# A nanobody against a phage head-tail adapter protein

Target, a phage head-tail adapter protein from the Bacillus cereus group: MALEQHRKTFNDGFVSVMKQETIRNAAKKVIGHKPIEIAKLRFSETFIREMDIQFADSIGGQLDMKIEVLNAPVFNHKSVDKFIVQLRDENYSIIKTDKYKNSLYIYLQRVGEQLDESK

Starting nanobody: QVQLVESGGGLVQAGGSLRLSCAASGITSSIRNMGWYRQAPGKERELVAGINVRYGYTYYADSVKGRFTISRDNAKNTVYLQMNSLKPEDTAVYYCAAVALGRKAKIYWGQGTQVTVSS

The site centred on the target's Glu45–Glu50 stretch, including the hydrophobic Phe47 and Ile48. Target Asp12 and Arg88 lay by the nanobody's CDR2, and target Ile53 and Gln62–Asp64 by CDR3. Numbering is sequential along each chain, rather than by an antibody scheme.

All structures and binding effects here were computed, and none was measured. Each round mutated the baseline, the best nanobody so far.

## Around target Phe47

Round 1 tested Asn33→Arg, and the variant was predicted to bind far worse. Asn33 had rested against target Phe47 and Ile48 and hydrogen-bonded to the Ile48 backbone. The variant had no reliable pose, but a long, charged side chain may suit this hydrophobic spot poorly.

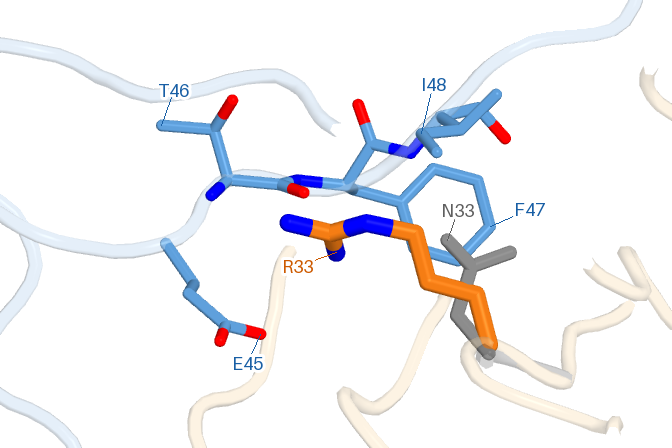
Asn33→Arg on the earlier pose near target Phe47 and Ile48, with the old side chain gray, the new orange and the target blue. Each close-up shows one of several predicted models, with close polar atoms joined by dashes; the discussion ignores those that don't recur across predictions.

In round 2, Gly50→Ala appeared highly detrimental to modelled binding. Gly50 had only grazed target Phe47, and the variant could not be placed with confidence. So slight a contact did not explain the loss.

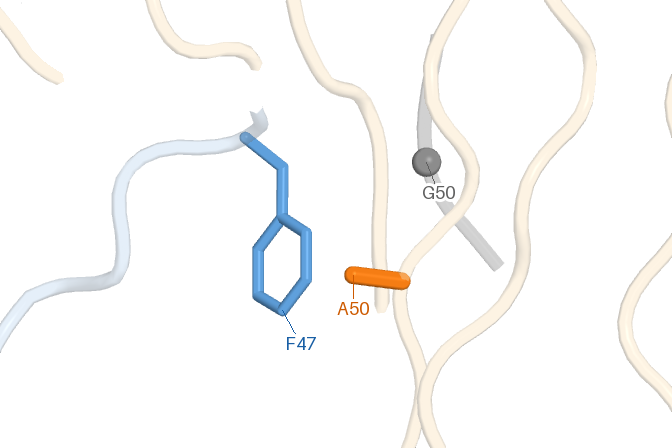
Gly50→Ala beside target Phe47.

With Ile51→Phe in round 3, predicted affinity fell far below the baseline. Ile51 also had little contact with target Phe47, and no dependable pose emerged. The ring may have disturbed the nanobody's own packing beneath CDR2.

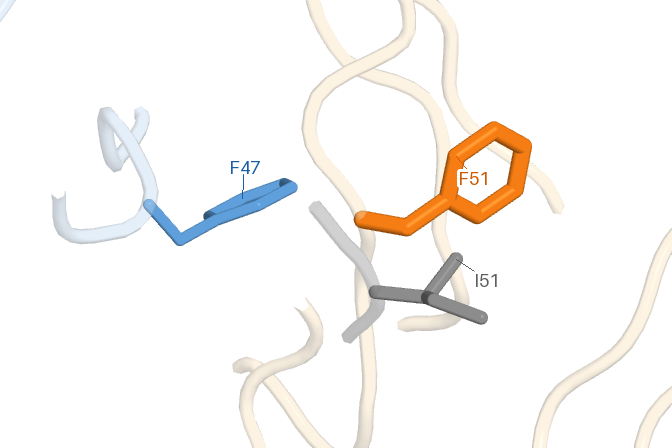
Ile51→Phe near target Phe47.

In round 4, the Tyr59→Thr/Val99→Ile/Leu101→Met variant bound much less favorably in simulation. Tyr59 had hydrogen-bonded to the target backbone at Glu45 and Phe47 and leaned on Phe47, a reach threonine lacks. Val99 had met target Ile48 and Ile53, and Leu101 target Asp64. The pose was uncertain, and no single mutation could be blamed.

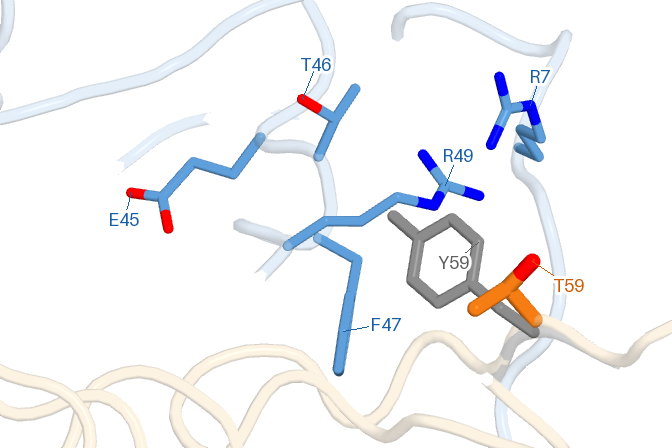
Tyr59→Thr on the earlier pose, near target Glu45, Thr46 and Phe47.

## The acidic patch at target Asp12 and Glu45

Round 5 evaluated Tyr55→Phe, and the computed verdict was neutral. The ring stayed against target Asp12 and Glu45, while the hydrogen bond to target Arg88 disappeared with the hydroxyl. That bond apparently contributed little, and the baseline stood.

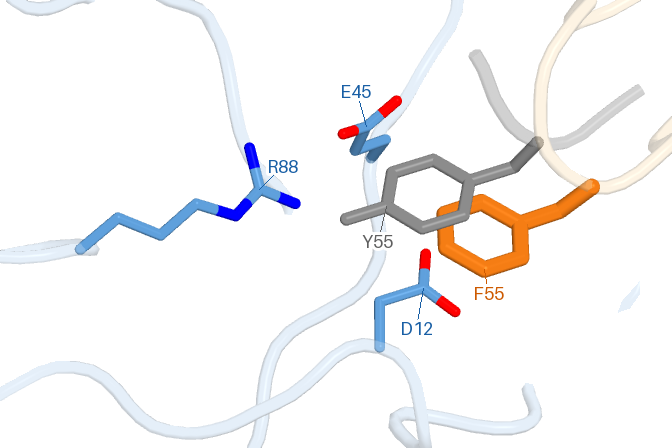
Tyr55→Phe among target Asp12, Glu45 and Arg88.

Round 6's Arg32→Tyr variant was predicted to bind better and became the baseline. Tyrosine gave up arginine's salt bridge to target Glu45 but kept the hydrogen bonds to the target's Thr46 and Lys66 backbone. It lay against target Glu45, Ile48 and Met65, while nanobody Tyr55 lost its bond to Arg88. Covering this partly hydrophobic surface with a ring seemed worth more than pairing charges.

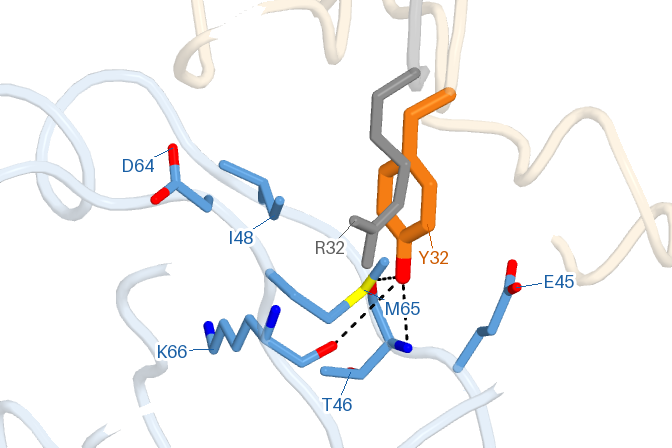
Arg32→Tyr beside target Glu45, Ile48 and Met65.

In round 7, Tyr32→His/Tyr57→Lys/Leu101→Val appeared beneficial to predicted binding, and all three were carried forward. His32 hydrogen-bonded to target Glu45 and still touched Ile48 and Met65, though the backbone bonds were gone. Lys57 replaced tyrosine's hydrogen bond to target Asp12 with a salt bridge, and bonded to target Ser44 and the Glu45 backbone. Val101 sat against target Asp64, which leucine had by then only brushed.

The pose also shifted, and framework residues Tyr37 and Arg45 let go of target Glu50. Lysine suited its acidic neighbor, but the gain belonged to the combination.

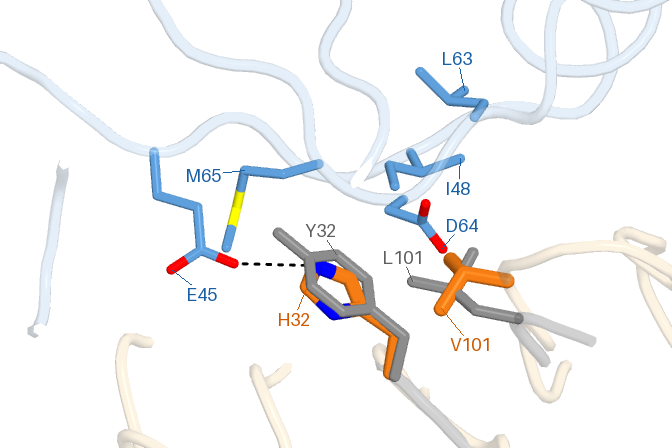
Tyr32→His and Leu101→Val near target Glu45, Met65 and Asp64, with the old nanobody laid onto the new pose.

With Gly50→Leu/Lys57→Asp/Val99→Pro in round 8, predicted affinity dropped sharply, and no trustworthy pose remained. Aspartate would face target Asp12 with a like charge, and proline could distort CDR3 where Val99 had met target Phe47 and Ile48. Leucine also replaced the glycine beside target Phe47. Any of these might have been responsible.

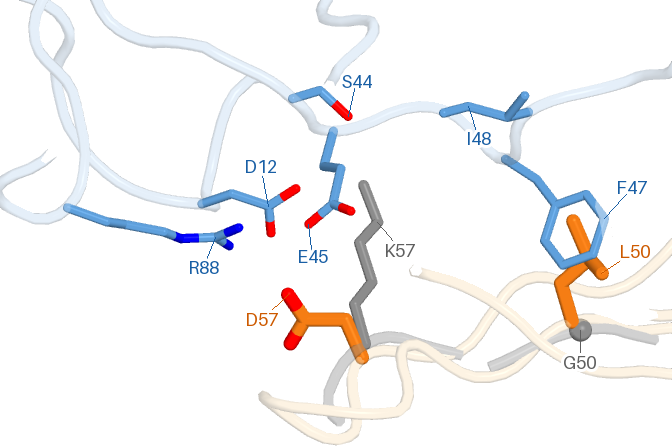
Lys57→Asp and Gly50→Leu on the earlier pose, near target Asp12 and Phe47.

## CDR3 and target Gln62–Asp64

In round 9, the Gly35→Tyr/Val101→Pro/Arg103→Gly variant bound far less favorably in simulation. Gly35 and Arg103 had only skimmed target Phe47 and Gln62, respectively, while Val101 had rested on target Asp64. Without a credible pose, crowding by tyrosine and a reshaped CDR3 both remained possible causes.

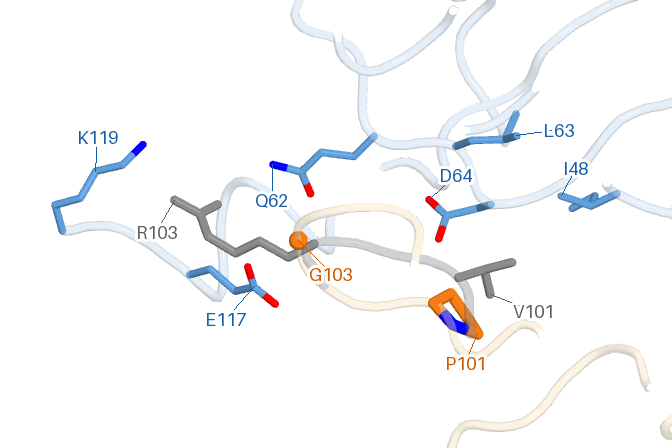
Val101→Pro and Arg103→Gly on the earlier pose, near target Gln62 and Asp64.

Round 10 evaluated Arg103→Phe, which was predicted to be neutral. Phenylalanine settled against target Gln62 and bonded to it through its own backbone, where arginine had hardly made contact. Extra contact at this edge brought no evident benefit, so Arg103 stayed.

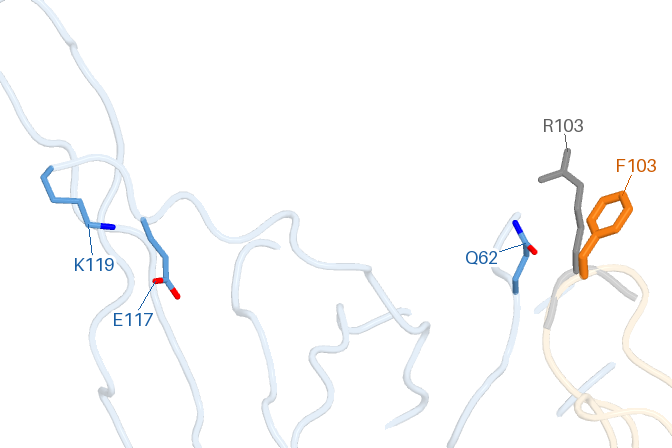
Arg103→Phe beside target Gln62.

## From target Arg88 to the Glu50 helix

Round 11's Asn33→Arg/Asn52→His/Tyr55→Asp variant was predicted to bind much worse and had no reliable pose. Asn33 had bonded to the target's Ile48 backbone, Asn52 had bonded to target Glu45, and Tyr55 had leaned on target Arg88. Arg33 had already been damaging alone, so this said little about the other mutations.

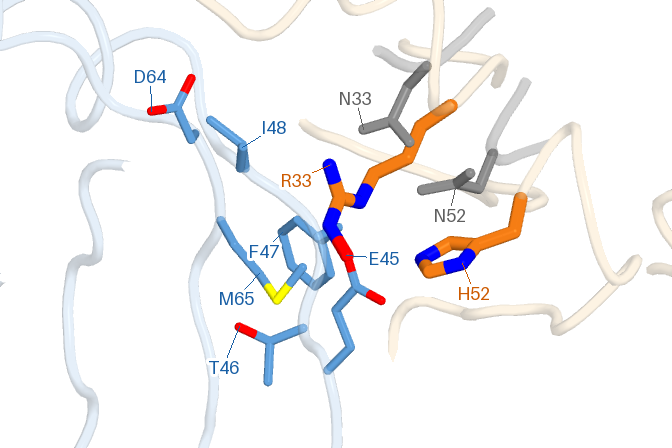
Asn33→Arg and Asn52→His near target Glu45, Phe47 and Ile48.

In round 12, Ile51→His/Tyr55→Glu/Ile107→Tyr appeared strongly detrimental to modelled binding. His51, like isoleucine, scarcely reached target Phe47. Glu55 formed a salt bridge with target Arg88 but approached the like-charged Asp12. Tyr107 extended isoleucine's contact with target Glu50 to Arg49 and Ile53, and bonded to the Ile48 backbone.

However, the pose shifted, and nanobody His32 and Asn52 both lost their bonds to target Glu45. Those central losses may have outweighed the new contacts.

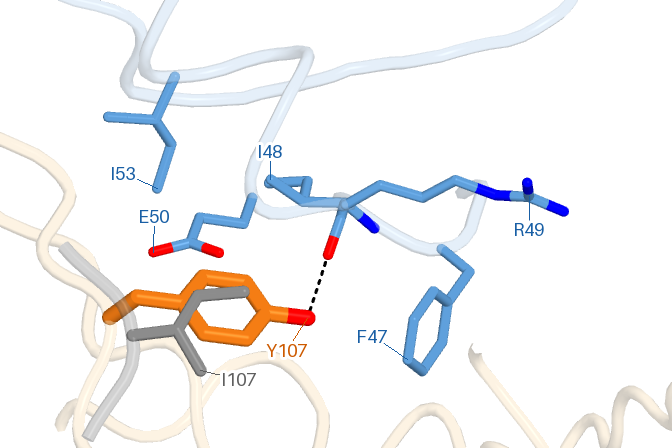
Ile107→Tyr beside target Ile48, Arg49, Glu50 and Ile53.

With Val99→Met in round 13, predicted affinity was lowered. Valine had covered target Phe47 and Ile48, whereas methionine kept Ile48 and reached toward Arg49, Glu50 and Ile53. Both it and nanobody Tyr37 lost touch with Phe47, suggesting that covering this ring mattered more than reaching the helix.

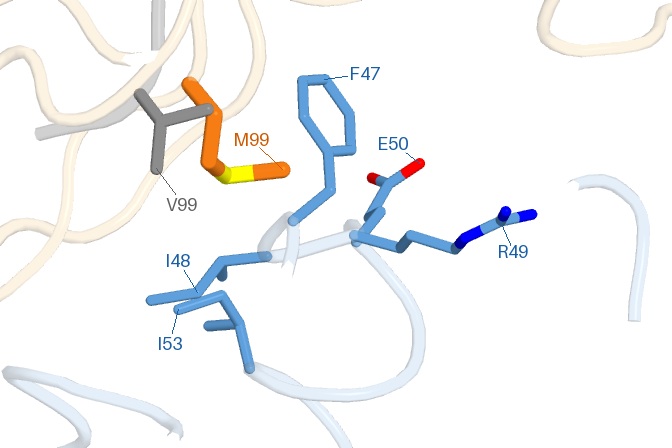
Val99→Met among target Phe47, Ile48, Glu50 and Ile53.

In round 14, the Tyr55→Arg variant bound about as favorably as the baseline in simulation and was not kept. Arginine formed a salt bridge with target Glu45 but brought positive charge near target Arg88, where tyrosine had rested. The framework regained its bonds to target Glu50, while His32 lost target Glu45 and Met65. Gains and losses seemingly cancelled.

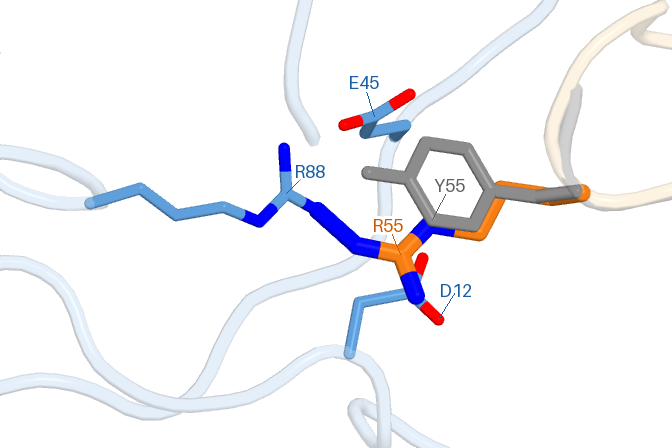
Tyr55→Arg among target Asp12, Glu45 and Arg88, with the old nanobody laid onto the new pose.

## The target's Glu45–Ile48 stretch

Round 15 evaluated Asn33→Gln, and the predicted effect was favorable, making it the baseline. Glutamine kept asparagine's contact with target Phe47 and its bond to the Ile48 backbone. It added hydrogen bonds to target Glu45 and the Thr46 backbone, though nanobody His32 slipped off Ile48. One extra methylene apparently brought the neutral amide within reach of these partners, without arginine's bulk or charge.

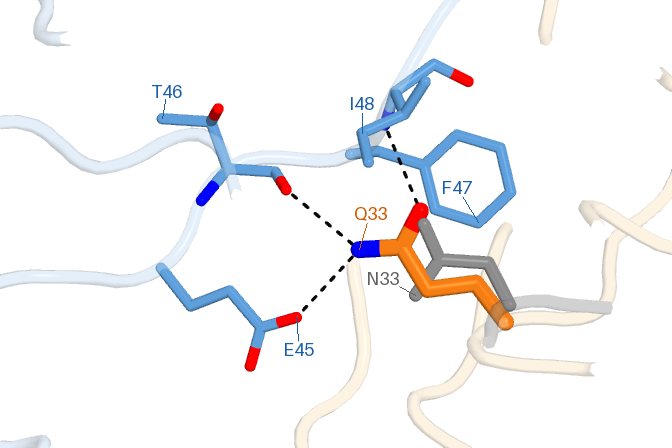
Asn33→Gln along target Glu45, Thr46, Phe47 and Ile48.

Round 16's His32→Tyr variant was predicted to bind no differently, so His32 stayed. Tyrosine kept the bond to target Glu45 and the contact with Met65, and added Ile48, but nanobody Gln33 lost its bond to Glu45. Either ring seemed adequate, hinting that round 7's gain had come from its other mutations.

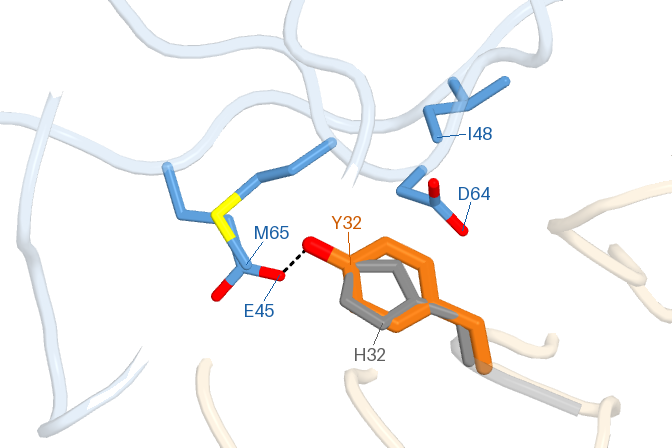
His32→Tyr near target Glu45, Ile48 and Met65.

In round 17, Gly50→Phe appeared detrimental to predicted binding. The ring lay against target Glu45, Thr46 and Phe47, far more contact than glycine had made. However, nanobody Lys57 lost its bonds to target Ser44 and the Glu45 backbone, which may explain the cost. Because alanine had fared very poorly on an earlier baseline, size alone could not explain the preference for glycine.

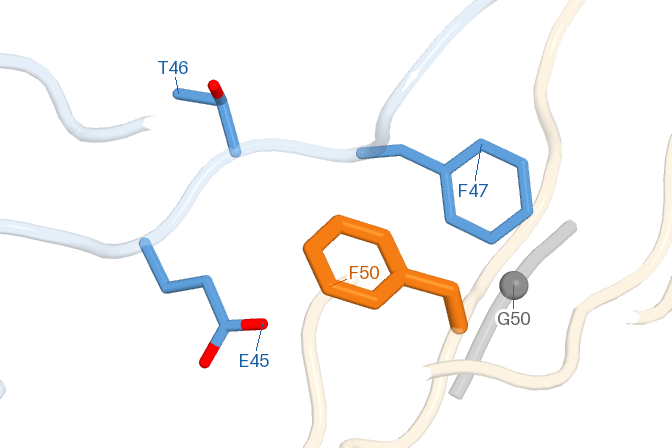
Gly50→Phe beside target Glu45, Thr46 and Phe47.

## What this target wants

The best design came from round 15 and carried Arg32→His/Asn33→Gln/Tyr57→Lys/Leu101→Val. It had a confidently modelled interface and was predicted to bind far better than the start.

Final nanobody: QVQLVESGGGLVQAGGSLRLSCAASGITSSIHQMGWYRQAPGKERELVAGINVRYGKTYYADSVKGRFTISRDNAKNTVYLQMNSLKPEDTAVYYCAAVAVGRKAKIYWGQGTQVTVSS

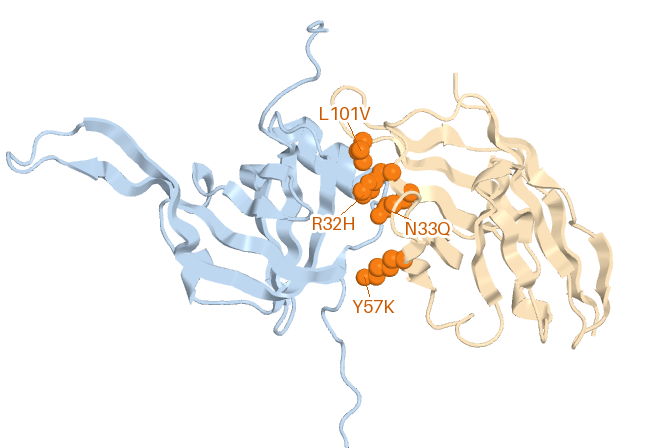
The final complex, with the target pale blue, the nanobody pale orange and side chains differing from the start as orange spheres.

The predictions favored a binder that hydrogen-bonded to target Glu45 and the neighboring backbone while covering Phe47 and Ile48. On the nanobody, that meant a histidine or tyrosine ring at 32, glutamine's neutral amide at 33 and a compact valine at 99. Lys57 paired with target Asp12, and Val101 met target Asp64, although neither was tested alone. Asn52 and Tyr59 supplied further central hydrogen bonds and were only ever replaced in combinations. Position 55 tolerated phenylalanine or arginine, and position 103 phenylalanine, without predicted gain.

The predictions argued against Arg33, Met99 and replacing Gly50 or Ile51. Acids at 55 or 57 and prolines in CDR3 were suspect, but appeared only alongside other mutations. Extra contacts tended not to help when they came at the expense of the hold on the target's Glu45–Ile48 stretch.